Single-residue variants of a nanobody designed against Coprobacter 6-phosphogluconolactonase

The starting design was a 116-residue nanobody (VHH), modelled against a patch made mostly of loops on 6-phosphogluconolactonase from Coprobacter. All structures were computed, and the effect of each swap was likewise predicted rather than measured. Residues were numbered sequentially along each chain, not by an antibody scheme.

Target sequence: MEIYYAKSPEDALRRMTDKLIKIMQSKPGLVPFNLALSGGSTAQRIFALWQEEYKQQIDWNRIRFYWVDERCVSPEDDESNFKHADQQLFRPIGIPRTHIYRIFGEKDPSMEANRYSELINQQLPKKNGLPYFDAIILGIGLDGHTASIFSSCNFLLNDTRSYAVAVHPESKQLRITLTGPVILNSTPLLVPVIGENKKAIFERLLEARTITESFPAACIMYRAASTSVFTDIKER

Starting design: QLQLVESGGGLVQAGGSLRLSCTASGSTYNTGWFRQGPGKEREFVAVINTATGSTYYVDSVKGRFTISRDNAKNTLYLQMNSLKSEDTAVYYCAARVSRTDFEIYWGKGTRVTVSS

Folding the sequences together gives this model.
């Protein structure tokens, strides 16, 4: 796990974006690049930065967009990860609809988890018998969850399905989430940890050096072959 | 303004071979092949970097297809061996002219039909 300390939220996200561009350049420019997105306030900061500073520097038509997770709500709902990406990134940049593979949050969750798992299995290349993304932008929740893998559904860290249904432990909101095996197969992981409210969970992550199921984010980020963390939290 | 002209398509029996060619009218950064089967979206097949010769293939053609270039003739090749019925498609030559110009230039395509 490599940690990049930056002076500001924007500088942390610029470093993450510059690394993403370098990863994209490691393959020839005609090769499609399969990118899995997260949601939340950090994702929205990323979309704003990309639109403002990276519009001409990212090879948009090469990217195929997927999701790490999605809330089981209408794509018109403010809780939808797709809605925010569509409004703040896809429409302003002009991303072709055929390059966007959203999770259908409005459909039956179990049926959609199966559909999206099959889509990934058909669309993505394989290694170790599993599909993999070229990059994943992955967050850490204040409770230590990553994707929608909460401590209450820890079995998803080893679930043999690519996507599964998860239940938010407090709100009981249903979510469709990528599972541990495919996340671990999809290195490098790009992990923005932005803002003062993330300080406590970031310090817990640093202290979790031995990775035996202390919390979902630690289990994933220490086990992955390549994890890069980008933070505006000051180094102690 | 970059022009790409494909040739070499045709009818071939399963297990057979074909070689596709694509001649470019100017300098390229990356050149490659895509294909579009009946009722399907255009999909990536293979690419070669003009300067380094580095190659990349979609999994379904690895070990069967070989992409190469003749830089003196500015010509791209796709050697297709052990052809299968699912390889039936219109094959399109594609090119990028630089790392920073994200425009993709396309040929008109050449049809490959693999009979069983």
């Amino acid at each position: 796990m490599e940690i990049y300390y930056a002076k500001s939220p924007e500088d942390a996200l610029r470093r993450m974006t510059d690394k993403l561009i370098k990863i994209m350049q490691s393959k020839p420019g005609l090769v499609p690049f399969n990118l899995a997105l997260s949601g939340g306030s950090t994702a929205q900061r990323i979309f704003a930065l990309w639109q403002e500073e990276y519009k001409q520097q990212i090879d948009w038509n090469r990217i195929r967009f997927y999701w790490v997770d999605e809330r089981c709500v209408s794509p018109e709902d403010d809780e939808s990860n797709f809605k925010h990406a569509d409004q703040q990134l896809f429409r302003p940049i002009g991303i072709p609809r055929t390059h966007i593979y959203r999770i259908f949050g409005e459909k039956d969750p179990s049926m959609e988890a199966n559909r999206y798992s099959e889509l990934i299995n058909q669309q993505l290349p394989k290694k170790n018998g599993l599909p993999y993304f070229d990059a994943i932008i992955l967050g850490i929740g204040l409770d230590g969850h990553t994707a929608s893998i909460f401590s209450s559904c820890n079995f998803l860290l080893n679930d043999t399905r690519s996507y599964a249904v998860a239940v938010h432990p407090e709100s009981k909101q249903l979510r469709i989430t990528l599972t541990g095996p495919v996340i671990l197969n999809s290195t490098p992981l790009l992990v923005p940890v932005i803002g003062e409210n993330k300080k406590a969970i970031f310090e817990r992550l640093l202290e979790a050096r031995t990775i035996t199921e202390s919390f979902p984010a630690a289990c994933i980020m220490y086990r992955a072959a390549s994890t890069s963390v980008f933070t505006d939290i000051k180094e102690r | 303004q970059l022009q790409l002209v494909e040739s070499g398509g045709g009818l071939v029996q399963a297990g057979g071979s074909l070689r596709l060619s694509c001649t470019a009218s100017g300098s390229t950064y990356n050149t490659g092949w895509f294909r579009q089967g009946p009722g399907k979206e255009r999909e990536f097949v293979a690419v070669i970097n003009t300067a380094t010769g580095s190659t990349y293939y979609v999994d379904s053609v690895k070990g069967r297809f070989t992409i190469s270039r003749d830089n003196a003739k500015n010509t791209l090749y796709l050697q297709m061996n052990s052809l299968k019925s699912e390889d039936t498609a219109v094959y399109y030559c594609a090119a990028r002219v630089s790392r920073t110009d994200f425009e993709i230039y396309w040929g008109k395509g050449t049809r490959v039909t693999v009979s069983s």

Binder residues N30, F34, F44, V47, A94, R96 and I104 gathered around target L30. Along the same target loop, binder V47 met P28, F44 lay against V31 and P32, and Y56 touched V31. Binder R96 hydrogen-bonded to the backbone of target G29 and formed a salt bridge with target D59, while binder F102 rested on target Q57, I58 and D59. The binder's own D59 sat against target P125 and hydrogen-bonded to the backbone of target K126. This design was the initial running best, and every swap was made in the binder.

Once G32→R was introduced, the predicted interaction with the target weakened sharply. Glycine had only grazed target L30, and with arginine the binder could not be placed reliably. A long, charged side chain probably found no room beside the leucine.

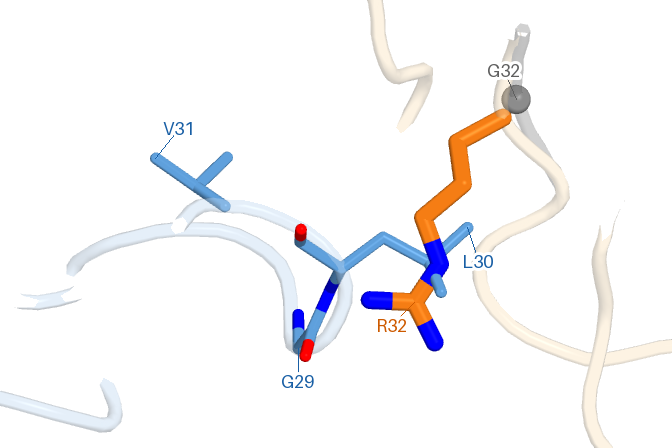
G32→R laid onto the earlier pose near target G29, L30 and V31, with the old side chain in gray, the new one in orange and target residues in blue. Throughout, dashed lines are the polar contacts of just the one model drawn; the text counts only contacts that most of the models share.

Predicted binding after F102→Y deteriorated greatly. The phenylalanine had lain against target Q57, I58 and D59, whereas the tyrosine variant had no dependable pose. The added hydroxyl may have been hard to accommodate, though no contacts were available to confirm this.

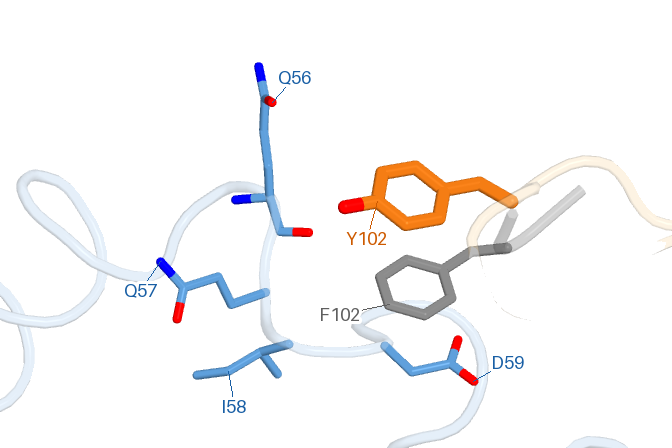
F102→Y laid onto the earlier pose beside target Q56 to D59.

With G32→D, modelled binding weakened severely. The glycine's faint contact with target L30 gave way to an uncertain placement of the whole binder. Aspartate is shorter than arginine and opposite in charge, so the difficulty seemed not to be specific to long or positive side chains.

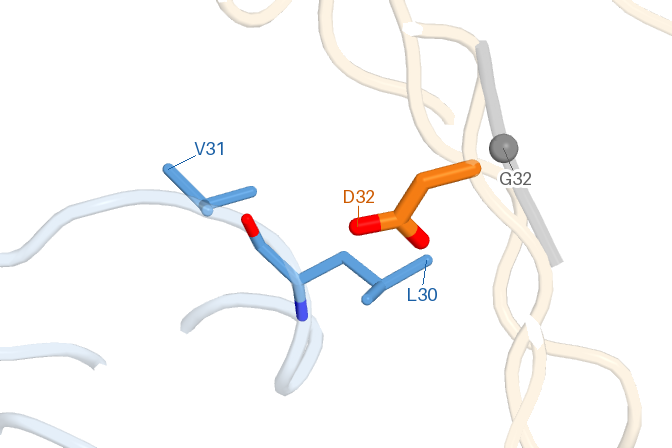
G32→D laid onto the earlier pose near target L30 and V31.

For the N30→V variant, binding was expected to increase relative to the running best. Both side chains lay against target L30, but valine offered a branched hydrocarbon in place of a polar amide, plausibly a better partner for leucine. The swap was carried forward.

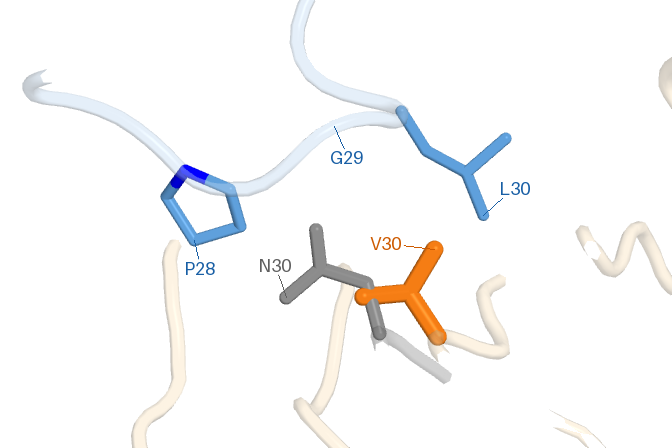
N30→V with target P28, G29 and L30.

The T31→S variant's predicted affinity probably stayed level with the running best. Threonine and serine each only brushed target L30, suggesting that the threonine methyl group contributed little. T31 was retained.

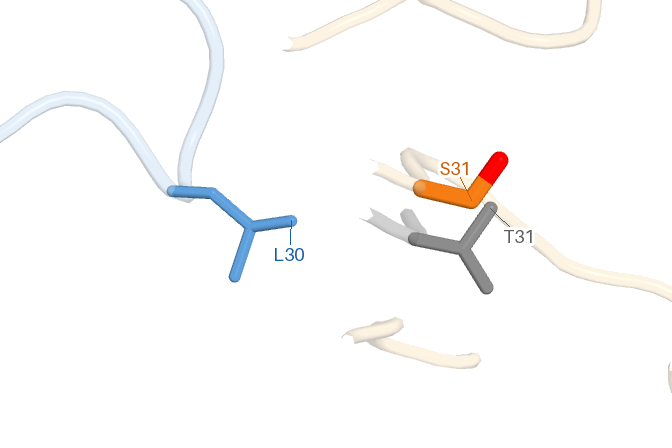
T31→S beside target L30.

Once G32→L was introduced, the computed interaction became far weaker. Where glycine had just reached target L30, leucine left the binder without a reliable pose. Because a nonpolar residue fared like the charged ones, lack of space was the likeliest common cause.

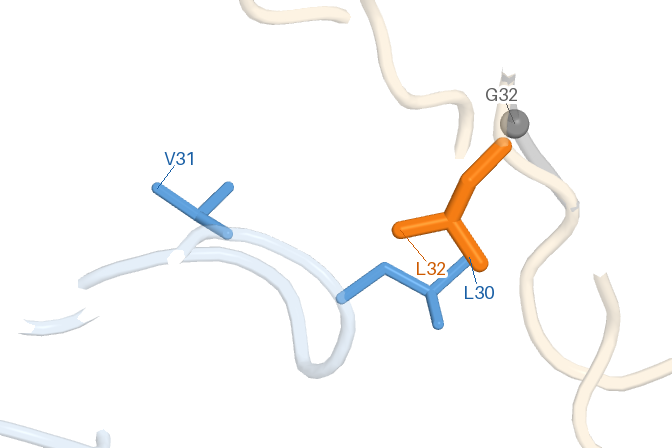
G32→L laid onto the earlier pose near target L30 and V31.

Predicted binding after Y56→Q deteriorated. In the running best, the tyrosine lay against target K27 and V31. Glutamine kept the K27 contact, lost V31 and hydrogen-bonded to the backbone of target Q25 and S26, and the binder shifted. Binder F44 left target V31 and P32 for P28, and binder E41 lost its contact with target T98. Binder V30 now reached target G29, and the backbone of binder T100 hydrogen-bonded to target N61, but these gains apparently did not repay the lost aromatic packing around V31 and P32.

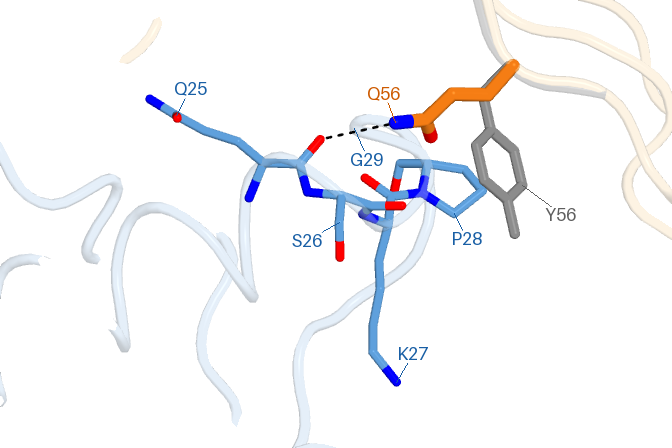
Y56→Q with target Q25 to G29, the old binder laid onto the new pose.

With I104→V, predicted binding improved. Valine, one carbon smaller, lay against target L30 as isoleucine had. It may have fitted more comfortably, although the unchanged contact did not itself explain the gain. V104 joined V30 in the running best.

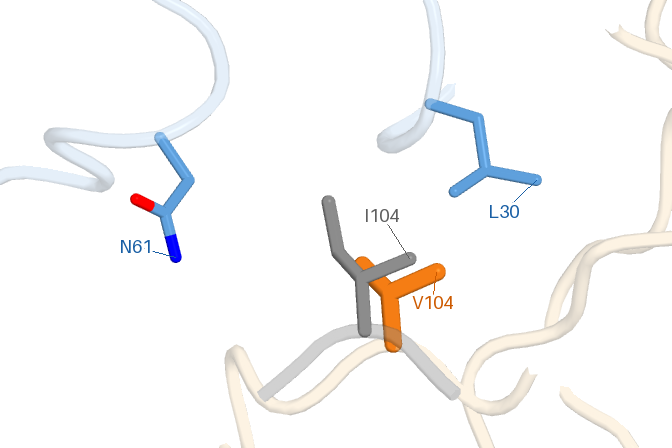
I104→V with target L30 and N61.

For the Y56→R variant, binding was expected to fall far below the running best. Arginine gave up the tyrosine's contact with target V31, lying instead along target S26 and K27 and hydrogen-bonding to the S26 backbone. The binder shifted, with its F44 again moving from target V31 and P32 to P28 and its E41 leaving target T98. Binder R99 gained hydrogen bonds to the backbone of target I58 and, through its own backbone, to target N61. Both polar replacements thus displaced the binder similarly, suggesting that the tyrosine ring helped hold it in register.

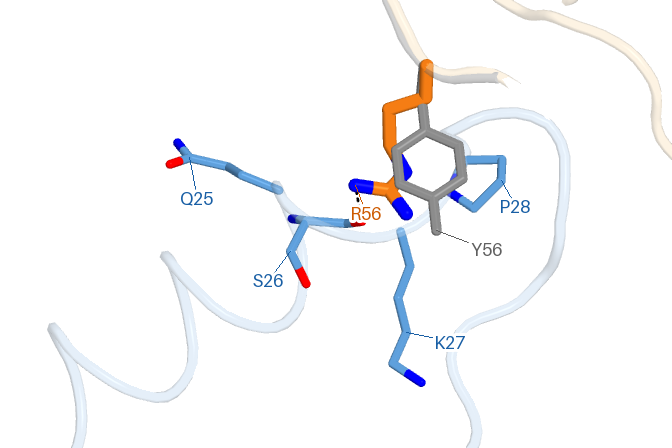
Y56→R with target Q25 to P28, the old binder laid onto the new pose.

The R99→L variant's modelled affinity probably matched that of the running best. Arginine had only skimmed target Q25, and leucine made no consistent contact, as might be expected of a peripheral position. R99 was retained.

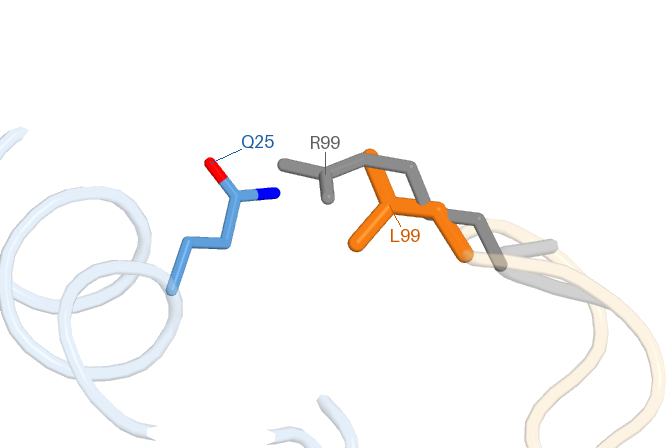
R99→L near target Q25.

When T31→S was introduced again, now alongside V104, the predicted interaction persisted essentially unaltered. Either residue still made only marginal contact with target L30, and the swap was not kept.

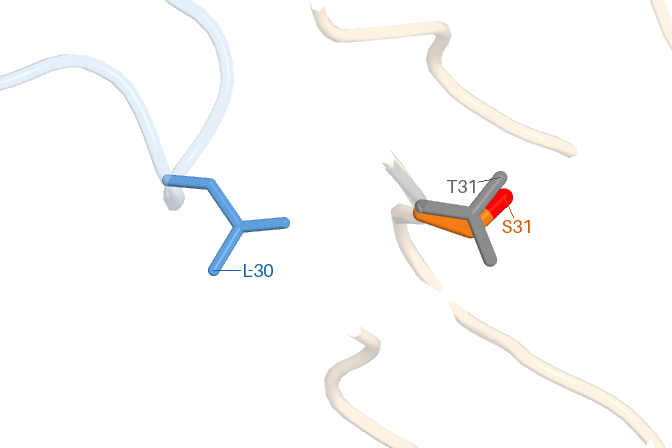
T31→S with target L30.

Computed binding after N49→T improved. Asparagine had made no lasting contact with the target, whereas threonine settled against target P28. Its methyl-bearing branch probably suited the nonpolar proline ring, extending the packing along the loop. T49 was carried forward with V30 and V104.

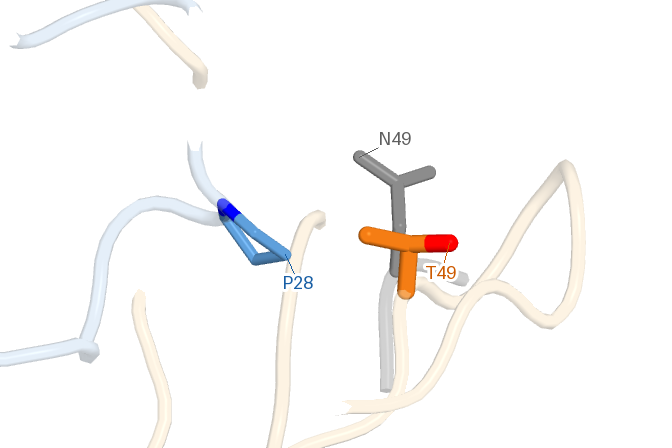
N49→T beside target P28.

With F102→N, predicted binding weakened greatly. Asparagine still touched target D59 but lost the ring's contacts with target Q57 and I58. Elsewhere, binder D59 no longer rested on target P125. A small amide seemed unable to cover the surface that phenylalanine had spanned.

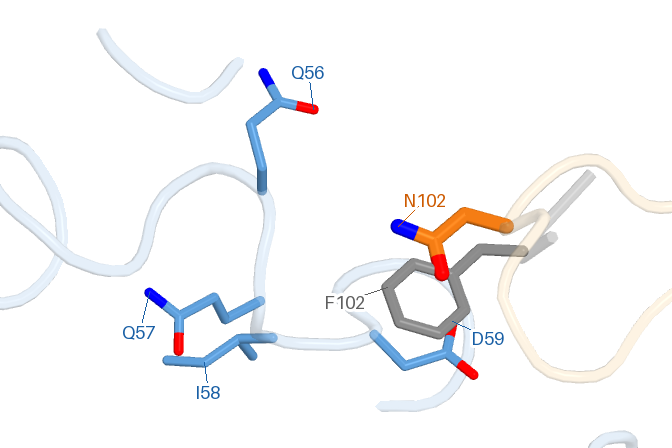
F102→N with target Q56 to D59.

For the A94→Y variant, binding was expected to decrease steeply relative to the running best. Alanine had sat directly against target L30, and with tyrosine no trustworthy pose emerged. The large ring probably occupied space that the leucine needed.

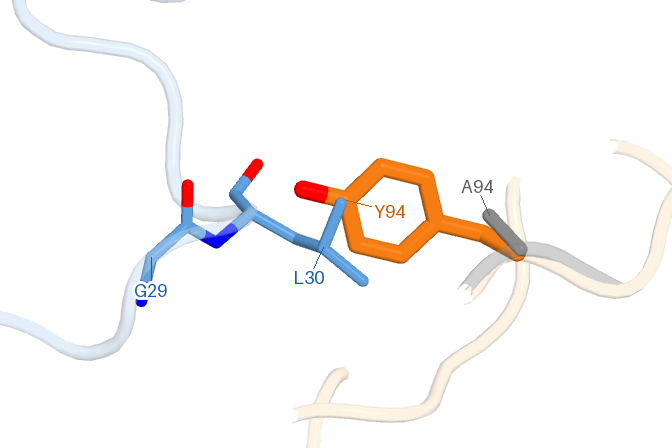
A94→Y laid onto the earlier pose near target G29 and L30.

The G32→K variant's predicted affinity probably sank far below the running best. Glycine had lightly touched target L30, while lysine left the binder's position unresolved. Even a flexible side chain appeared too much for this space.

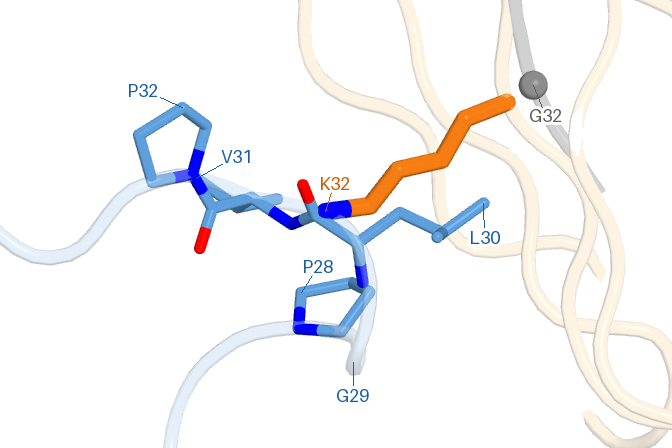
G32→K laid onto the earlier pose near target P28 to P32.

Once G32→L was reintroduced, now with V104 and T49 present, the modelled interaction again weakened drastically. The glycine had grazed target L30, and the leucine variant once more lacked a reliable pose. The intervening swaps had apparently opened no room here.

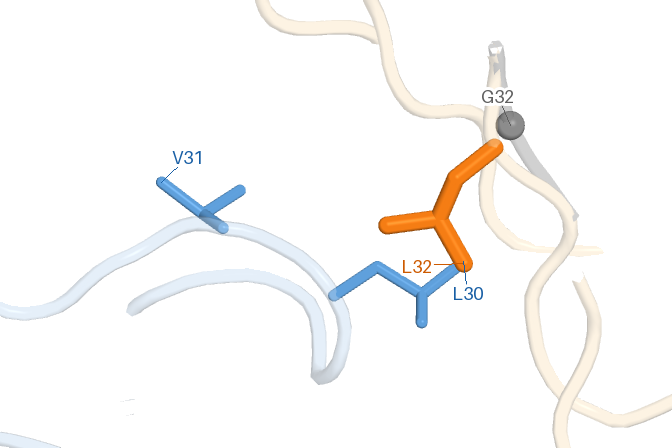
G32→L laid onto the earlier pose beside target L30 and V31.

Predicted binding after V104→K deteriorated sharply. Lysine lay against target L30, as valine had, and added a hydrogen bond to its backbone. The cost of bringing a long, charged side chain into largely nonpolar surroundings probably outweighed that bond, consistent with the earlier preference for valine over isoleucine.

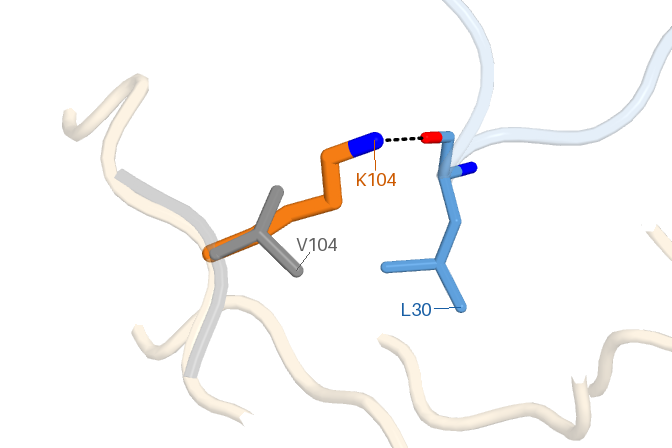
V104→K with target L30, the old binder laid onto the new pose.

The best design overall carried N30→V, N49→T and I104→V. It had a confidently modelled interface and was predicted to bind far better than the starting design.

Final design: QLQLVESGGGLVQAGGSLRLSCTASGSTYVTGWFRQGPGKEREFVAVITTATGSTYYVDSVKGRFTISRDNAKNTLYLQMNSLKSEDTAVYYCAARVSRTDFEVYWGKGTRVTVSS

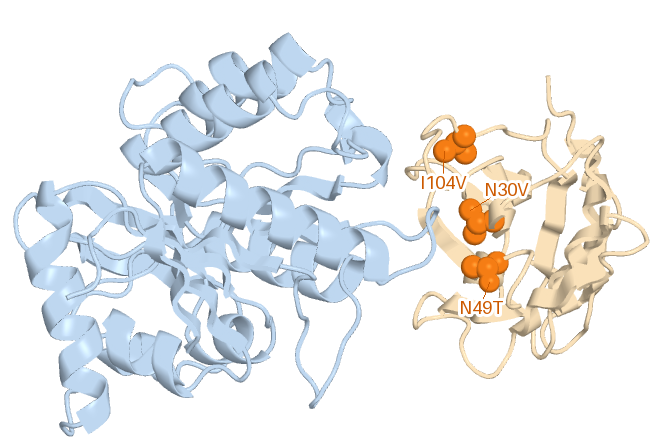
The final complex, with the target in pale blue, the binder in pale orange and side chains that differ from the start as orange spheres.

Taken together, the predictions favored a close-fitting, mostly nonpolar pocket for target L30, with compact valines at binder positions 30 and 104, alanine at 94 and glycine at 32. Around that pocket they favored threonine at 49 against target P28, tyrosine at 56 against target K27 and V31, and phenylalanine at 102 across target Q57 to D59. Binder F34, E41, F44, V47, D59 and the salt-bridging R96 also formed part of the interface but were never varied, while positions 31 and 99 were indifferent to the swaps tried. The predictions argued against adding a side chain at 32, bulk at 94 or a lysine at 104, and against more polar replacements for the rings at 56 and 102. New hydrogen bonds were not predicted to make up for disturbing the nonpolar fit around the target's L30 loop.